A binder to the BrnT family toxin faces a mixed chemical problem. The site places hydrophobic side chains beside loops rich in charged and polar groups, and covering the former risks stripping water from the latter.

The target sequence is: MKILAKPIAFEWDKGNINKNLTKHNVTDKEAEEVFGNKPLKIFEDIKHSEEEQRFVAYGKTDSKRSLVIVFTLRKEKIRVISARNQSKKERREYEKQIKTNTKV

The starting nanobody is: QVQLVESGGGVVQPGRSLRLSCAASGFTSGTLLMGWYRQAPGKQRELVAYIYAKLGRPRYADSVKGRFTISRDNSKNTMYLQMNSLKPEDTAVYYCARLVLGDPLQYYWGQGTQVTVSS

This is the structural model for those sequences.
């Protein structure tokens, strides 16, 4: 059977396009890059949203910028809600998670 | 070589049940979530149910909540969709899918299994 794989797409509209560039100096392209690079860690955001589950991604851009991204999945696409630099505390936790998940 | 193979589809009367299976092979670690999607004729593909790979917490579309149950058997690397109280609007091709962490982040899709609910 042939492998049916394709890169995940992103949903950008007036509600989120360029928002993170203005607020956090993170381009929409930089946010997308995080989902294509290693290492990538994703967690559920346990914030009681029954209508739409949010997720938090930790990872790096192509230029090795460490970001944290809050997103949802809509119609098989990633909708970025927030993208910003990891704080010092978040960076330490991200590095810790990488070490505990080093084997496939 | 990664594979997702659906089975269990068929033609049933309204109110009846079906259980779909999705056998996975060739996947290493890195699955973010796994789930079931469906596509009715002339409609866009829609999410039916999914489960987070690490936490195991299932989620459902409103249209199937209370009627469908997603589950998995890790020893058989198989995911299931138990579909109870089927309605004509559940008629669709059902696809299993995995969203896999990689370079890049990718969806992997099975070939689909037809479910038809008609009297």

All structures and outcomes here are computed, with each mutation's effect inferred from a modelled interface rather than measured. Numbering runs sequentially along each chain, not by an antibody scheme. Each step mutates the binder and is compared with the baseline, the best design so far.

The first step, L33M/Y52E/Y107I, comes out behind in the prediction. In the baseline, L33 in CDR1 rests on target L73, and Y52 in CDR2 on target E44 and F55. Y107 in CDR3 lies against target I8 and E76 and shares a backbone hydrogen bond with target K6. The variant cannot be placed reliably, and no single mutation can be blamed.

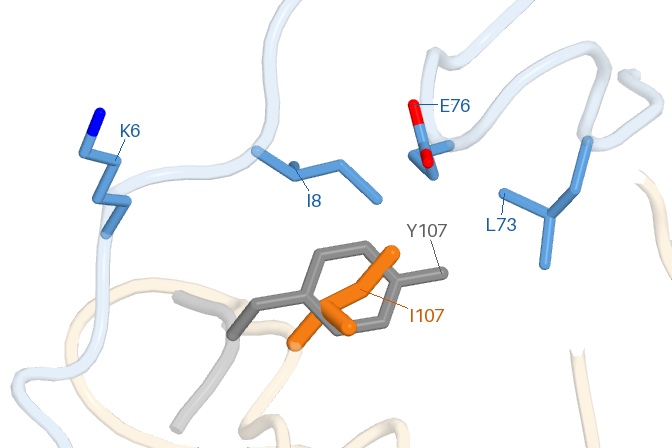
Y107I, with the old side chain gray, the new one orange, and target K6, I8, L73 and E76 blue. These views use one predicted model apiece and draw its polar contacts as dashes; some don't hold up in repeat predictions, and the text doesn't count them.

With L33N/R59L, computed binding goes down. A polar amide replaces the leucine touching target L73, while CDR2 loses an arginine that only grazes target S49, E50 and Q53. Either change could matter, as the new geometry is uncertain.

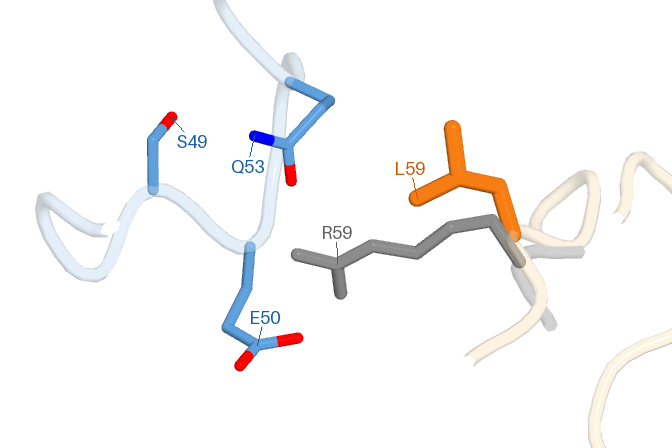
R59L overlaid on the baseline pose, near target S49, E50 and Q53.

Y108N underperforms in silico. This CDR3 tyrosine covers target I3 and A5. The variant has no dependable placement, but a small polar side chain is plausibly a poor substitute for a ring on this nonpolar patch.

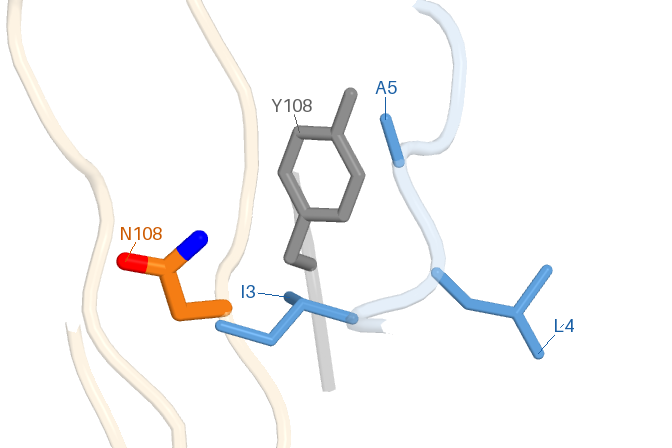
Y108N beside target I3, L4 and A5.

D103R/P104E is predicted to boost binding and becomes the baseline. Both original CDR3 residues only brush the target. Now R103 sits near the like charge of target K38, and E104 has no steady partner, so local contacts do not explain the gain. Elsewhere, binder L33 gains target Q53 and F55, binder Y52 gains target I46, and binder Q3 leaves target M1.

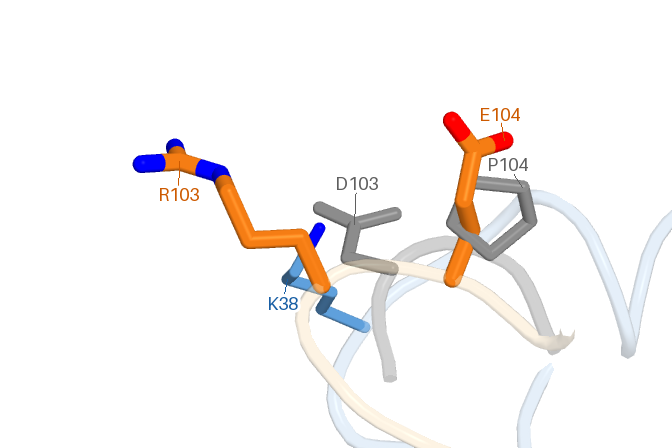
D103R/P104E near target K38, with the old binder overlaid on the new pose.

Y52R/L99W/R103Y scores below the baseline. R52 hydrogen-bonds to target Q53 but gives up the tyrosine's packing against target E44, I46 and F55. In CDR3, W99 keeps target L73, leaves F55 and reaches E76, K77 and I78, while Y103 leans on target K38. The losses in CDR2 may outweigh these additions, though the step cannot separate them.

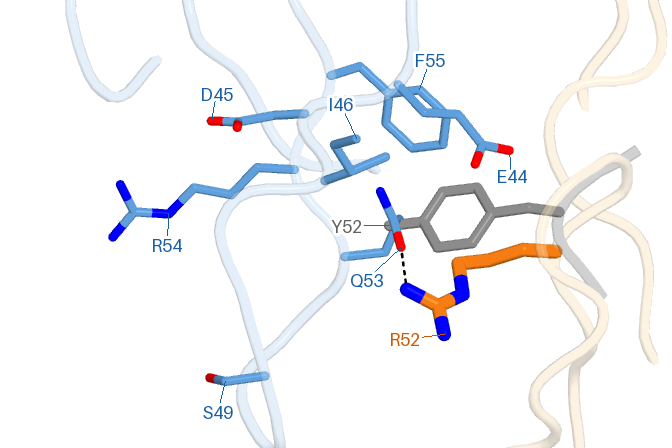
Y52R among target E44, I46, Q53, R54 and F55.

For L33H/R59Y/Y107V, computed binding drops sharply. The mutations affect three contact areas: binder L33 on target Q53 and F55, binder R59 on target E50, and binder Y107 on target I8 and E76. No trustworthy arrangement emerges to show which matters most.

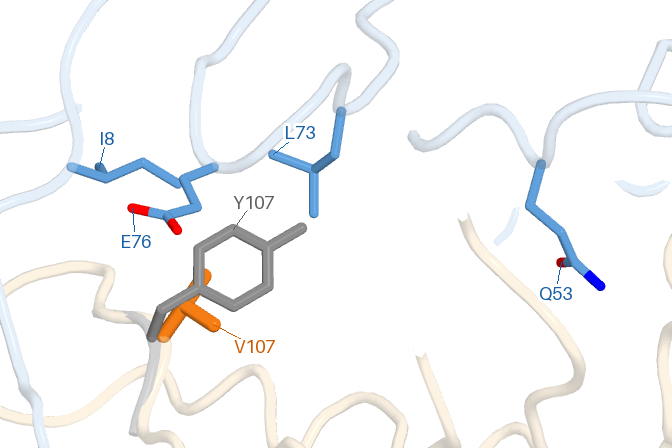
Y107V with target I8, Q53, L73 and E76.

L33R/Y52S/R103D comes out about level in the prediction, and the baseline stays. R33 hydrogen-bonds to target Q53 and touches target L73, while the small S52 loses most of the tyrosine's contacts. D103 replaces a like-charge pairing with a salt bridge to target K38. Gains and losses may be cancelling.

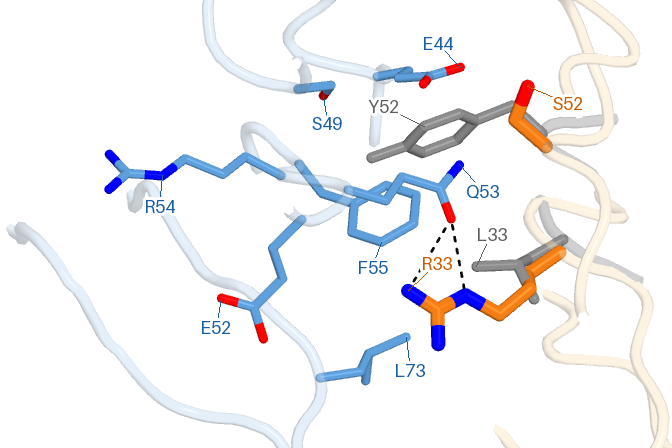
Y52S and L33R near target E44, Q53, F55 and L73.

L32Y/L33I/R103W falls far behind in the prediction. In the baseline, L32 in CDR1 fits against target I42 and F55, with binder L33 also on F55. Extra bulk or altered branching could spoil that fit, but the variant's placement is unresolved, and the tryptophan could also contribute.

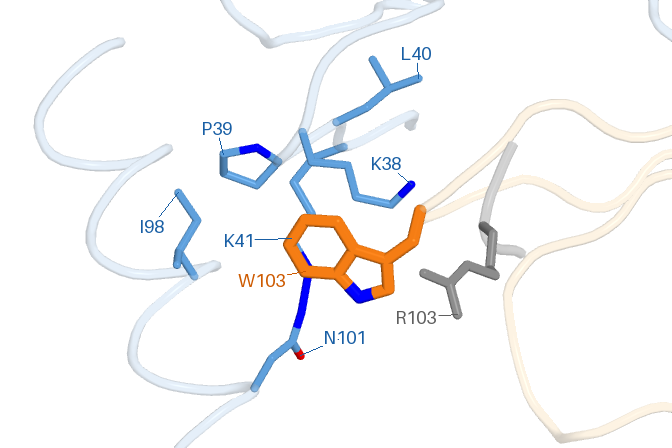
R103W overlaid on the baseline pose, near target K38, P39, L40 and K41.

L33K/R59N is predicted to diminish binding greatly. It introduces a charge where leucine meets target Q53 and F55, and shortens the side chain lying on target E50. Burying a lysine is generally costly, although there is no reliable structure to confirm that cause here.

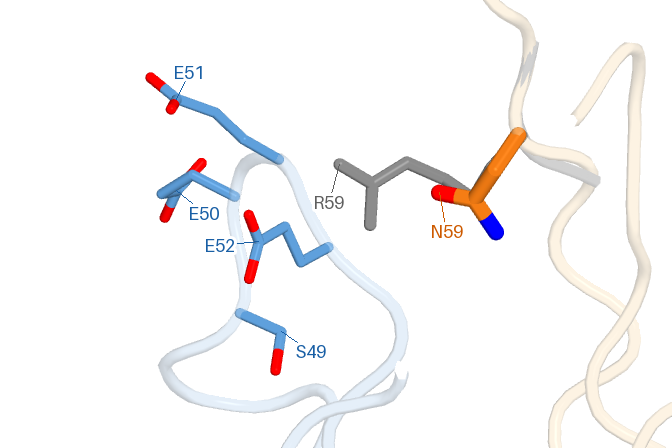
R59N overlaid on the baseline pose, beside target S49, E50, E51 and E52.

Y52L scores far below the baseline. Leucine still touches target E44 and F55, but loses target I46 and the hydrogen bond to the backbone of target R54. The binder shifts, and its A53 loses a backbone hydrogen bond to target E44. Tyrosine probably helps seat CDR2 in a way that hydrophobicity alone cannot, though the earlier serine variant suggests that other changes can offset its absence.

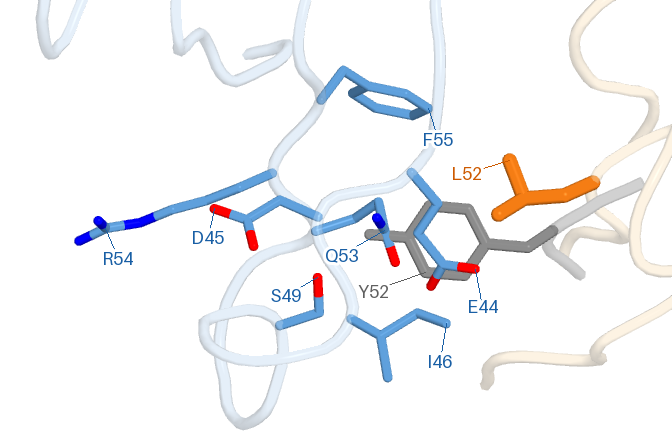
Y52L among target E44, I46, R54 and F55.

Y50N outperforms the baseline in silico and is carried forward. This CDR2 position trades packing against target Q53 for a hydrogen bond to it. Binder R57 gains a backbone hydrogen bond to target Q53, and binder R59 bonds to the backbone of target E51, while some packing elsewhere is lost. The smaller amide may let this polar target loop settle more closely.

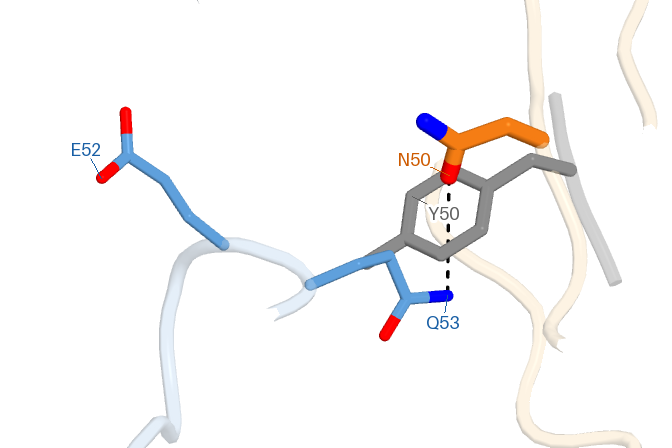
Y50N beside target E52 and Q53.

With L105Y/Y107F, computed binding goes down steeply. L105 in CDR3 occupies a hydrophobic cluster of target I8, F35, I42, F71 and I78, and binder Y107 lies over target I8, L73 and E76. Tyrosine may be too large and polar for the cluster, but the new geometry is uncertain, and the hydroxyl lost at 107 could also count.

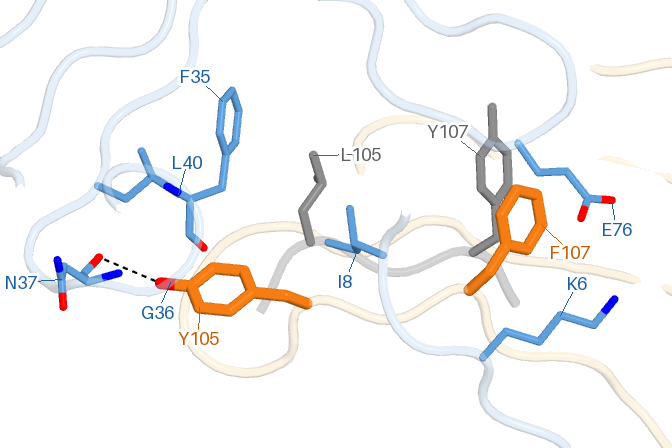
L105Y/Y107F with target K6, I8, F35, L40 and E76.

L33R alone underperforms by a wide margin in silico. It removes the leucine that contacts target Q53 and F55, and no convincing complex results. A charge probably suits this spot poorly in the current baseline. The same mutation came out level alongside Y52S/R103D, before Y50N, so its cost seems to depend on its neighbours.

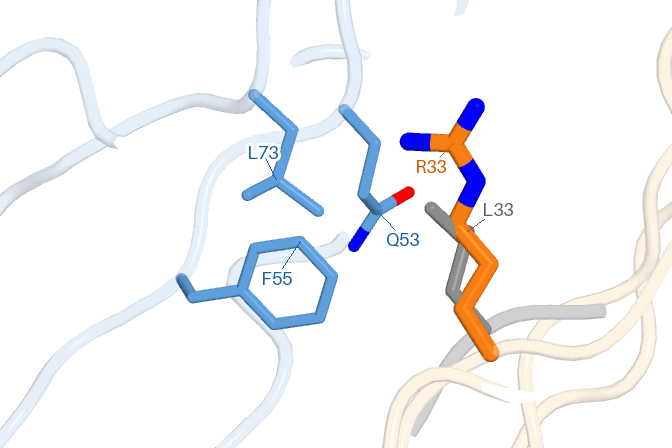
L33R near target Q53, F55 and L73.

Y52G/R103D/Q106Y comes out behind in the prediction. D103 forms a salt bridge with target K38, and Y106 in CDR3 covers target A5, K6 and P7, where glutamine made little contact. Glycine, however, forfeits the ring's packing and its bonds to the backbone of target D45 and R54, and binder N50 loses its bond to target Q53. The loosened CDR2 is a likely cause.

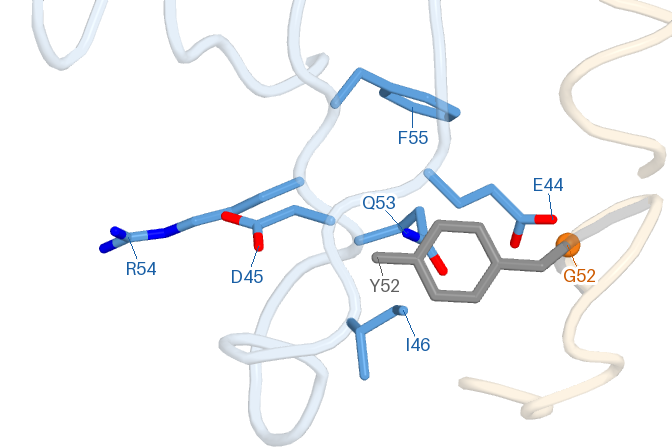
Y52G among target E44, D45, Q53, R54 and F55.

K54R/R59S leaves computed binding essentially unchanged and is not kept. Binder position 54 in CDR2 bonds to target E44 through its backbone, which either residue can supply. S59 retains the bond to the backbone of target E51 with less packing, and a new salt bridge from binder K65 to that glutamate may compensate.

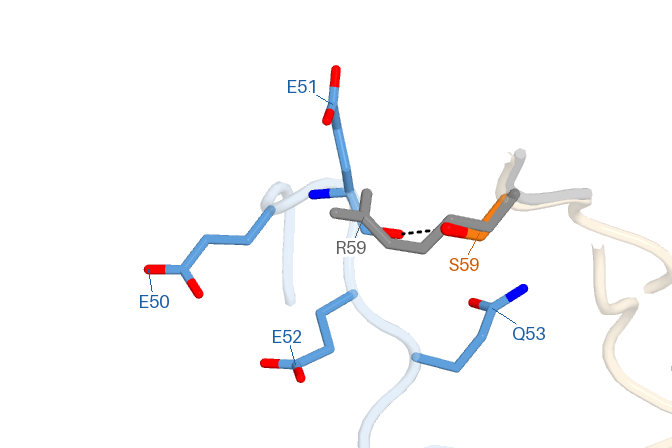
R59S beside target E50, E51, E52 and Q53.

With L55S/R103D/E104F, computed binding goes up, and all three mutations are kept. S55 in CDR2 preserves a backbone bond to target E44 and trades leucine's packing for another hydrogen bond to that residue. D103 pairs with target K38, removing the like-charge contact, and F104 rests on target P7, which glutamate scarcely reached. Each change is chemically sensible, but none is tested alone.

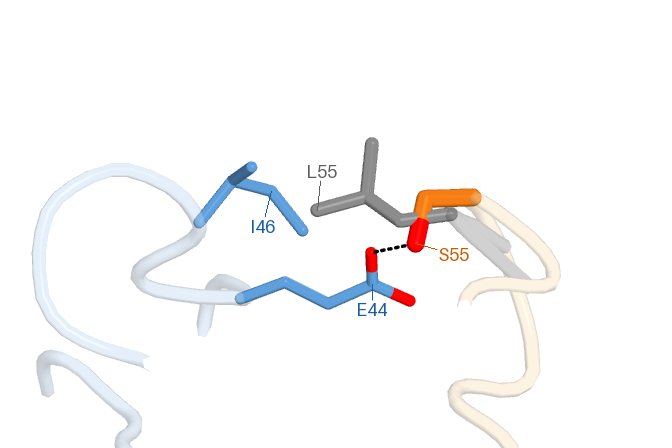
L55S beside target E44 and I46.

The best design overall carries Y50N/L55S/P104F relative to the start, with position 103 back at aspartate, and comes out far ahead of the start in the prediction.

Its sequence is: QVQLVESGGGVVQPGRSLRLSCAASGFTSGTLLMGWYRQAPGKQRELVANIYAKSGRPRYADSVKGRFTISRDNSKNTMYLQMNSLKPEDTAVYYCARLVLGDFLQYYWGQGTQVTVSS

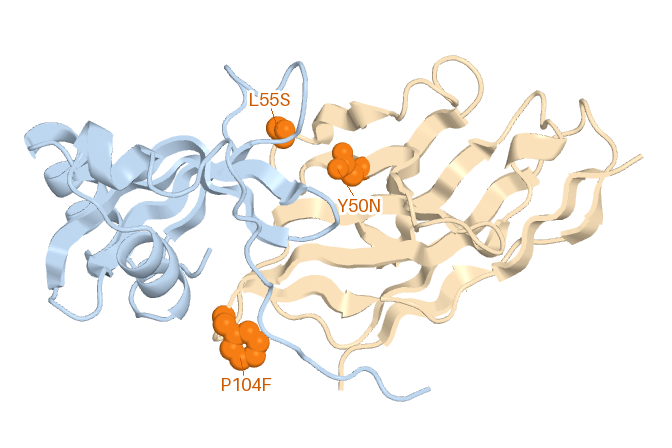
The whole final complex, with the target pale blue, the binder pale orange, and side chains that differ from the start as orange spheres.

The predictions favor a binder that joins hydrophobic packing to a hydrogen-bonded edge. In CDR3, that means leucine at 105 for the cluster around target F35 and F71, with tyrosines at 107 and 108 over target I8 and I3. In CDR1, it means leucines at 32 and 33 against target F55. Of these positions, only 33 and 108 are tested singly.

In CDR2, the predictions favor tyrosine at 52, which both packs and hydrogen-bonds, and asparagine at 50 facing target Q53. Serine at 55 for target E44, aspartate at 103 for target K38 and phenylalanine at 104 for target P7 are supported as a group, while binder positions 54 and 59 tolerate some change.

The changes to avoid, by the same predictions, are an uncompensated charge at binder position 33 or loss of the ring at 52, a small polar residue at 108, and probably extra bulk at 32 or 105.